User: The target is an MBL fold metallo-hydrolase from Pseudomonas.

Target sequence: MEPKHVEHLLISVEPHERRMSHWVYAPRVVDTRDGRVLLDLGGGPWDLVSTAQSATAVELLLRQYPGDREAVCLSICLADNSLWLGNCRVAAGDIPGALERAQA

Starting minibinder: NNDPEAKIEIEKKRDGEGAFITIFVVFFSKSGRKPPKRIIIVMPAEELSEEQKKFVREIIEEHFEEYKRQ

Every structure and binding outcome here is a computed prediction, with nothing measured.

What happens on changing binder Asp15 to Met?

Reply: The mutant underperforms the starting design in silico. Asp15, on the binder's first strand, hydrogen-bonds to the backbone of target Ala55. Methionine's side chain is a poor substitute in such a bond, a plausible cause, though the mutant's placement is too uncertain to confirm it. The starting design remains the incumbent.

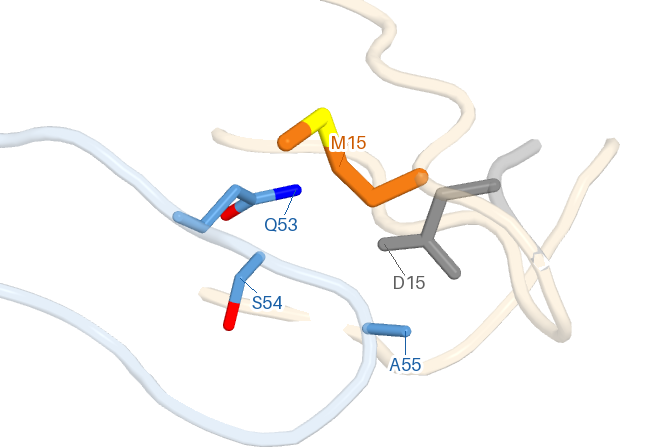
Binder Asp15 to Met, with the old side chain gray, the new one orange, and target Gln53, Ser54 and Ala55 blue. The close-ups each come from a single predicted structure, whose polar contacts are dashed; a bond that most other predictions lack is treated as absent in the text.

User: What about Arg38 to Val, on the binder's third strand?

Reply: It underperforms by a wide margin in silico and is dropped. Arg38 pairs backbone to backbone with target Val13 and also rests against it. Valine suits strands but may be too short to preserve that packing; no reliable bound arrangement emerges.

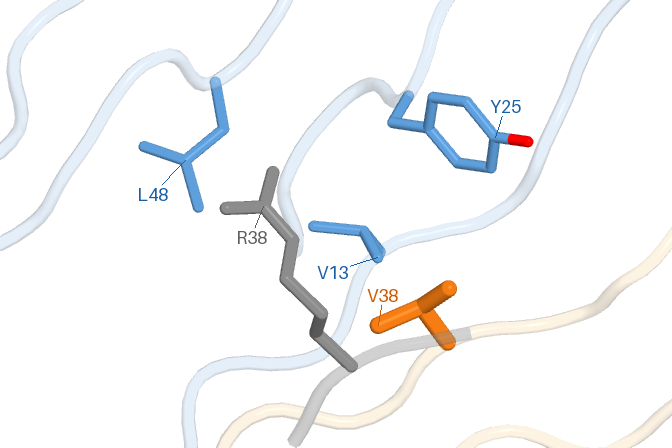
Binder Arg38 to Val, near target Val13, Tyr25 and Leu48.

User: And binder Glu17 to Asp together with Phe55 to Tyr?

Reply: In silico, the pair underperforms, so neither is kept. Glu17, in a binder loop, lies against target Thr56, while Phe55, on the helix, meets target Pro3 and Val6. The new contacts are uncertain, and the two effects cannot be separated.

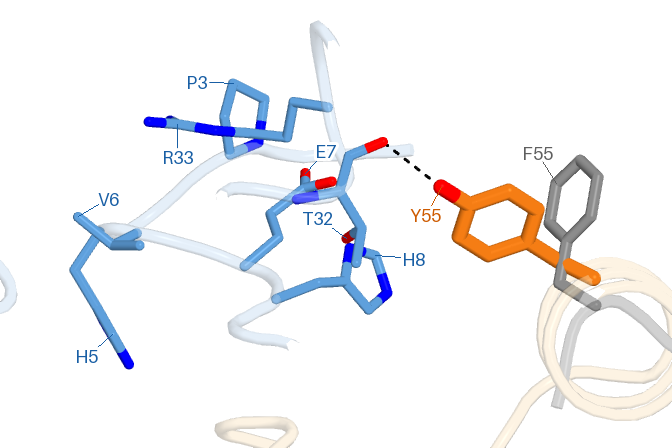
Binder Phe55 to Tyr, with target residues including Pro3, Val6 and Thr32.

User: How does binder Gly18 to Met with Arg38 to Met fare?

Reply: This mutant underperforms in silico and is set aside. Gly18, on the second strand, only grazes target Ala55, whereas Arg38 pairs with target Val13. Added bulk at one site or lost charge at the other could matter, but there is no dependable complex to judge from.

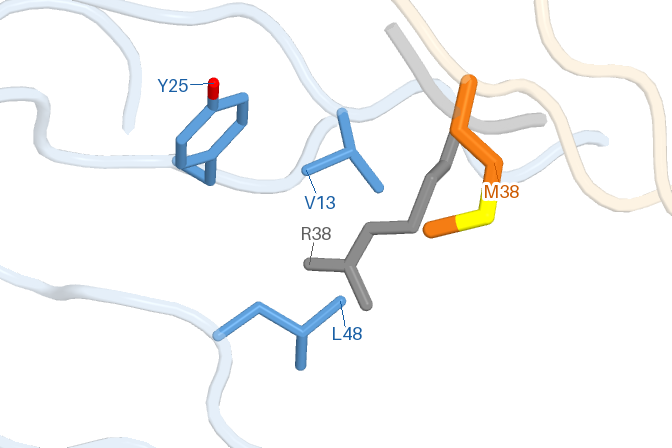
Binder Arg38 to Met, beside target Val13, Tyr25 and Leu48.

User: What does Glu51 to His do in the binder's helix?

Reply: It underperforms in silico, so glutamate stays. Glu51 merely brushes target Pro3, and the histidine mutant cannot be placed with confidence. The contacts do not explain the loss.

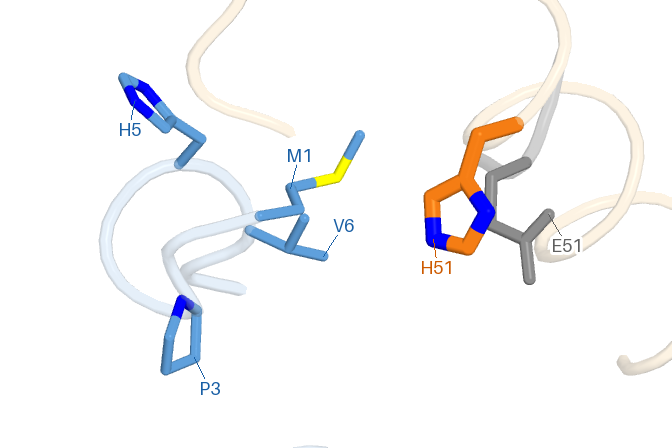
Binder Glu51 to His, with target Met1, Pro3, His5 and Val6.

User: What about Phe20 to Tyr, on the binder's second strand?

Reply: Tyrosine underperforms in silico and is not adopted. Phe20 lies across target Gln53, Ser54 and Ala55. A ring with an added hydroxyl needs more room and a polar partner, which this patch may not offer, though the mutant's own contacts are unresolved.

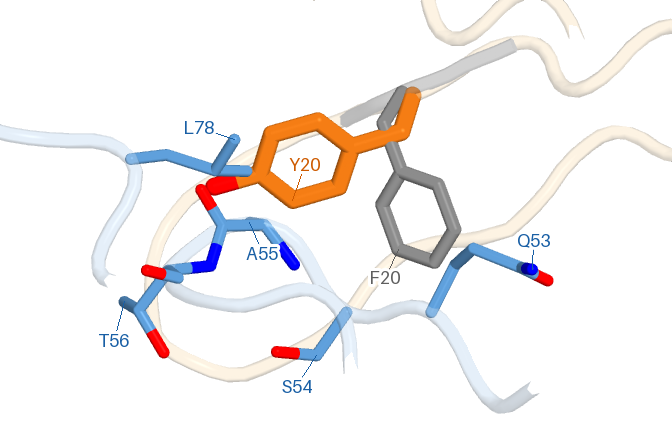
Binder Phe20 to Tyr, overlaid on the earlier design's pose, near target Gln53, Ser54 and Ala55.

User: And Val56 to Asn, in the binder's helix?

Reply: It underperforms heavily in silico and is discarded. Val56 has no consistent target contact, and the mutant has no trustworthy docking, so contacts give no explanation. Swapping a hydrophobic side chain for a polar one might disturb the binder's own fold.

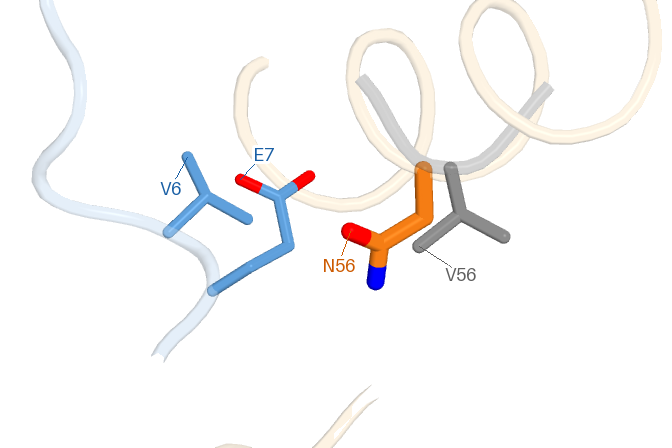
Binder Val56 to Asn, superimposed on the earlier design's pose, with target Val6 and Glu7.

User: What comes of Pro44 to Gln, on the binder's third strand?

Reply: This mutant outperforms the starting design in silico and becomes the incumbent. Pro44 makes no lasting target contact. Gln44 forms a backbone-to-backbone hydrogen bond with target Glu7, nestles against Glu7 and Leu78, and hydrogen-bonds to the backbone of target Ala55. Glutamine supplies the backbone NH that proline lacks, plus a long polar side chain, and both probably help.

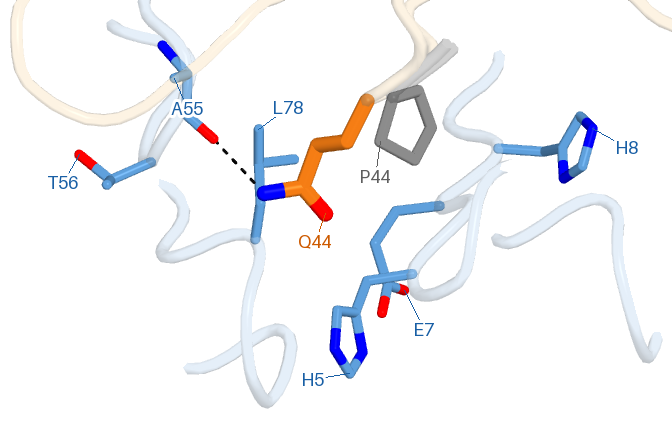
Binder Pro44 to Gln, with target residues including Glu7, Ala55 and Leu78.

User: From there, what about binder Phe20 to Tyr, Ile40 to Leu, Gln44 to Ile and Ala45 to Gly?

Reply: Together they underperform in silico, and the incumbent stands. Tyr20 keeps target Gln53 and Ser54 but loses Ala55. On the third strand, Leu40 touches target Thr51 instead of pairing with and resting against Ile11. Ile44 still meets target Glu7 and Leu78 but lacks glutamine's hydrogen bonds. Position 45 has no regular contact either way, and binder Thr22 loses target Gln53. The missing hydrogen bonds are a likely cost, but no single replacement can be blamed.

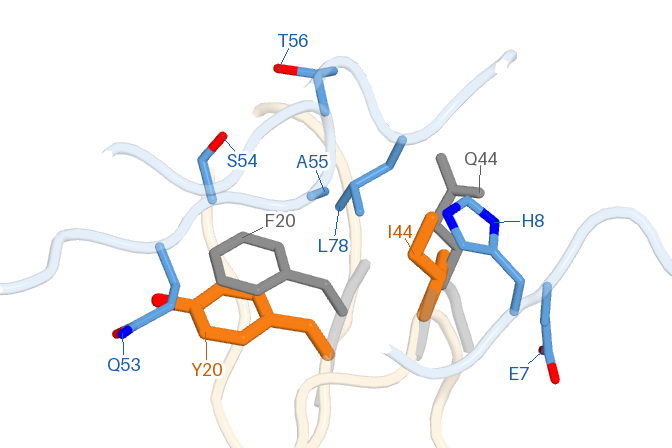
Binder Gln44 to Ile and Phe20 to Tyr, with target residues including Glu7, Gln53, Ala55 and Leu78.

User: And binder Ile40 to Leu alone?

Reply: In silico it underperforms severely and is rejected. Ile40 lies against target Ile11 and shares a backbone hydrogen bond with it. Beta-branched isoleucine favors strands more than leucine does, which may matter in this particular background. Where the mutant would sit is unclear.

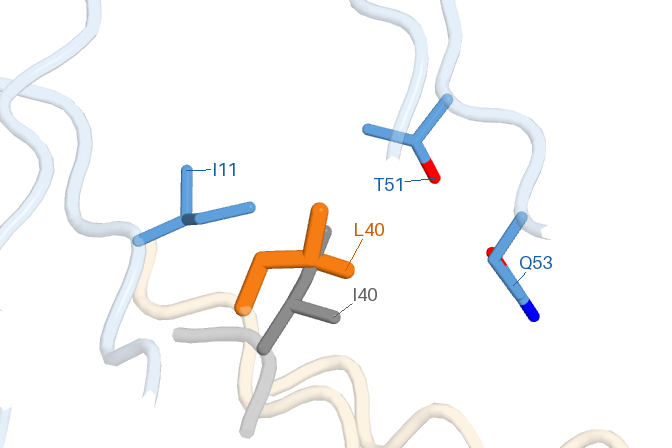
Binder Ile40 to Leu, near target Ile11, Thr51 and Gln53.

User: What if binder Ile40 to Leu comes with Phe55 to Tyr?

Reply: That mutant also underperforms greatly in silico, leaving the incumbent in place. There, Ile40 pairs with target Ile11, and Phe55 now leans on target Thr32. No credible complex shows what the new side chains do.

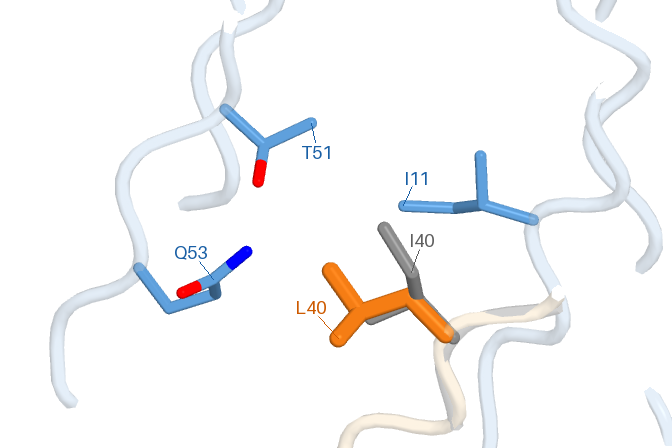
Binder Ile40 to Leu, laid over the earlier design's pose, with target Ile11, Thr51 and Gln53.

User: How about binder Arg38 to Val with Ile40 to Tyr?

Reply: By a large margin, it underperforms in silico and is not retained. The original residues pair with target Val13 and Ile11, respectively. A shorter side chain next to a bulkier one may upset that strand pairing, although the resulting geometry is uncertain.

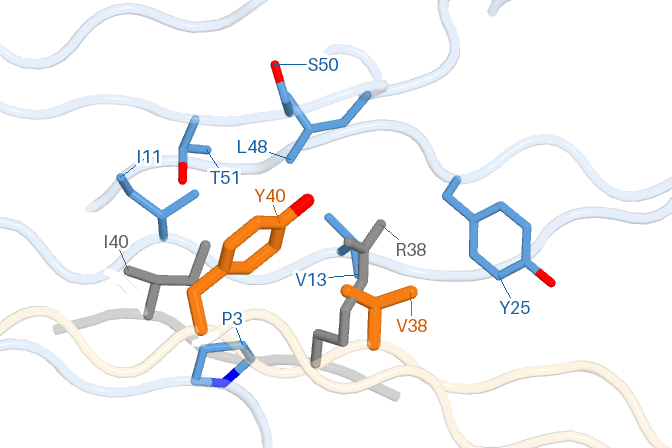
Binder Ile40 to Tyr and Arg38 to Val, with target residues including Ile11, Val13, Tyr25 and Thr51.

User: What does binder Phe55 to Tyr do by itself?

Reply: It underperforms sharply in silico, so the incumbent holds. Phe55 sits against target Thr32, while the mutant has no convincing placement. Perhaps the added hydroxyl cannot reach a hydrogen-bond partner in this background.

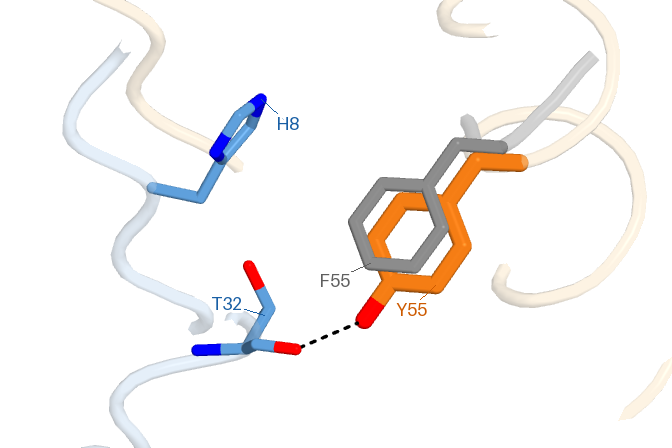
Binder Phe55 to Tyr, beside target His8 and Thr32.

User: What about binder Ala6 to Val, Ile40 to Leu, Val42 to Pro and Phe55 to Tyr?

Reply: The combination outperforms the incumbent in silico, and all four replacements carry forward. Leu40 keeps the backbone bond to target Ile11 while shifting its packing to Thr51. On the same strand, Pro42 gives up valine's backbone bond to target Leu9, as expected without an NH, but fits against Leu9 and Gln53 as well as Val58. Tyr55 still rests on target Thr32 and adds hydrogen bonds to it and to the Glu7 backbone. Binder position 6, on the first strand, has no persistent contact before or after.

Elsewhere, binder Glu17 moves from target Thr56 to Ser54 and takes over the Ala55 backbone bond from binder Asp15. The backbone of binder Ile21 bonds to target Gln53, while binder Thr22 loses its packing there. Leu40 and Tyr55 fare badly alone and as a pair, so their fit seems to depend on Pro42, Val6 or both.

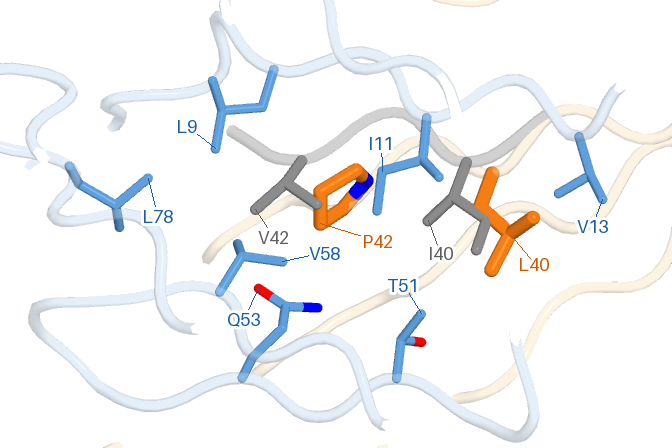
Binder Val42 to Pro and Ile40 to Leu, with target residues including Leu9, Ile11, Thr51, Gln53 and Val58.

User: And binder Glu17 to Asp, Phe20 to Trp, Arg38 to Trp and Gln44 to Gly?

Reply: This set underperforms drastically in silico and is dropped. In the incumbent, Glu17, Phe20 and Gln44 all engage target Ala55, Gln44 also bonds to target Glu7, and Arg38 pairs with target Val13. Trimming polar side chains while adding large rings could disrupt these contacts, but without a reliable complex the cause stays open.

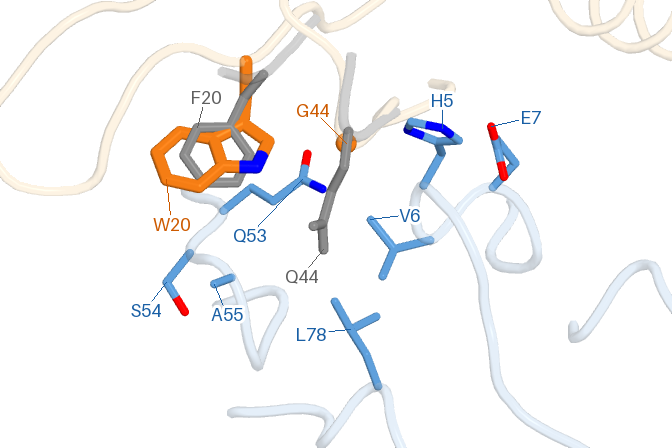
Binder Gln44 to Gly and Phe20 to Trp, with target residues including Glu7, Gln53, Ser54 and Ala55.

User: How does binder Glu17 to Phe fare?

Reply: Phenylalanine strongly underperforms in silico, so glutamate stays. Glu17 touches target Ser54 and hydrogen-bonds to the Ala55 backbone, whereas Phe17 finds no stable contact. Binder Ile21 also loses its bond to target Gln53, and binder Pro42 loses target Leu9 and Gln53. This suggests that the loop's polar contact steadies the neighboring interface.

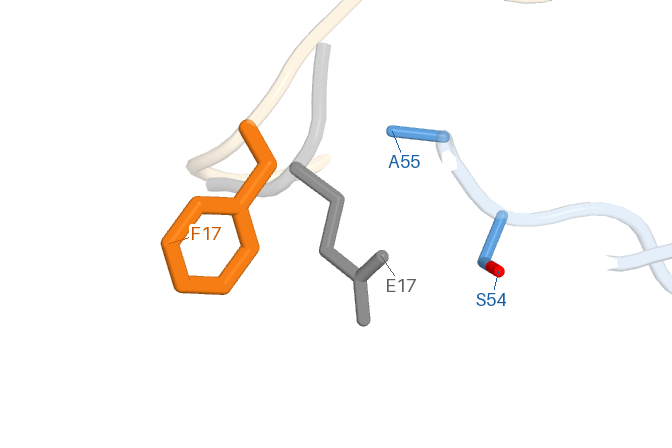
Binder Glu17 to Phe, near target Ser54 and Ala55.

User: What about binder Val26 to Glu with Glu62 to Lys?

Reply: In silico, this mutant outperforms the incumbent and takes its place. Neither position 26, on the second strand, nor 62, on the helix, consistently touches the target before or after. Binder Gln44 gains a hydrogen bond to the backbone of target Ser54. The benefit is presumably indirect, and neither replacement can be credited alone.

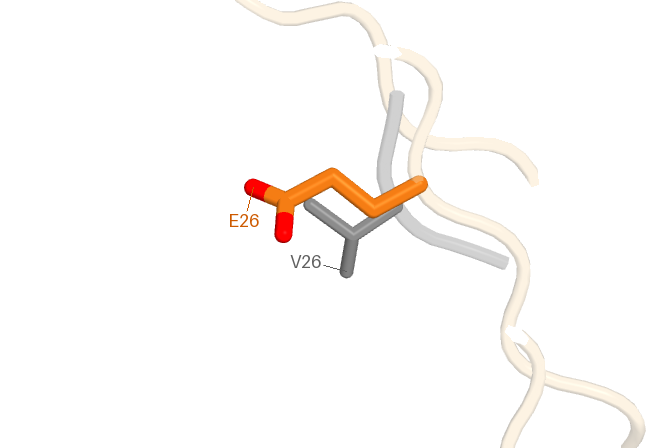
Binder Val26 to Glu, with no target residue close enough to draw.

User: Which design is best overall?

Reply: The present incumbent, which far outperforms the start in silico. It carries Ala6 to Val, Val26 to Glu, Ile40 to Leu, Val42 to Pro, Pro44 to Gln, Phe55 to Tyr and Glu62 to Lys.

Final sequence: NNDPEVKIEIEKKRDGEGAFITIFVEFFSKSGRKPPKRILIPMQAEELSEEQKKYVREIIEKHFEEYKRQ

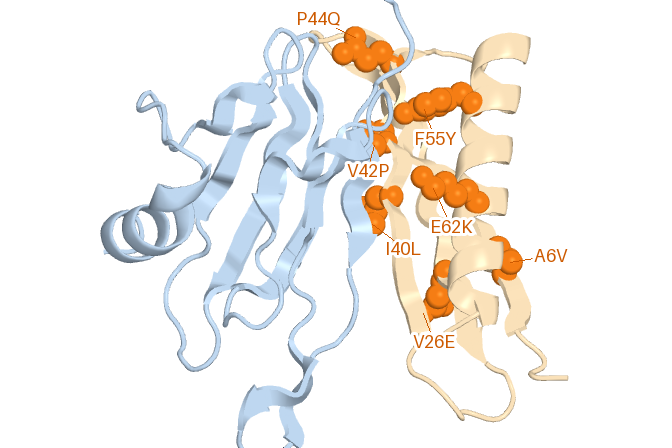
The final complex, with the target pale blue, the binder pale orange and side chains that differ from the start as orange spheres.

User: What does this target want from a binder?

Reply: The predictions favor a binder strand that pairs with the target's, through the backbones of binder Arg38 and Leu40 opposite target Val13 and Ile11. Arginine's long side chain also reaches target Tyr25. Hydrophobic residues fill in alongside, with binder Ile39 and Ile59 on target Leu10, and binder Pro42 against target Leu9, Gln53 and Val58.

Around target Gln53 to Ala55, they favor phenylalanine at binder position 20, long polar side chains at 17 and 44, and hydrogen bonds from binder Thr22 and the Ile21 backbone. Gln44 is the only replacement shown to help alone. On the helix, Tyr55 bonds to target Glu7 and Thr32, but it and Leu40 are favored only in the company of binder Pro42 and Val6.

The predictions argue against hydrophobic replacements for binder Asp15 or Glu17, tyrosine at 20 and valine at 38. They also disfavor histidine at 51 and asparagine at 56, so a position with little target contact is not necessarily free to change.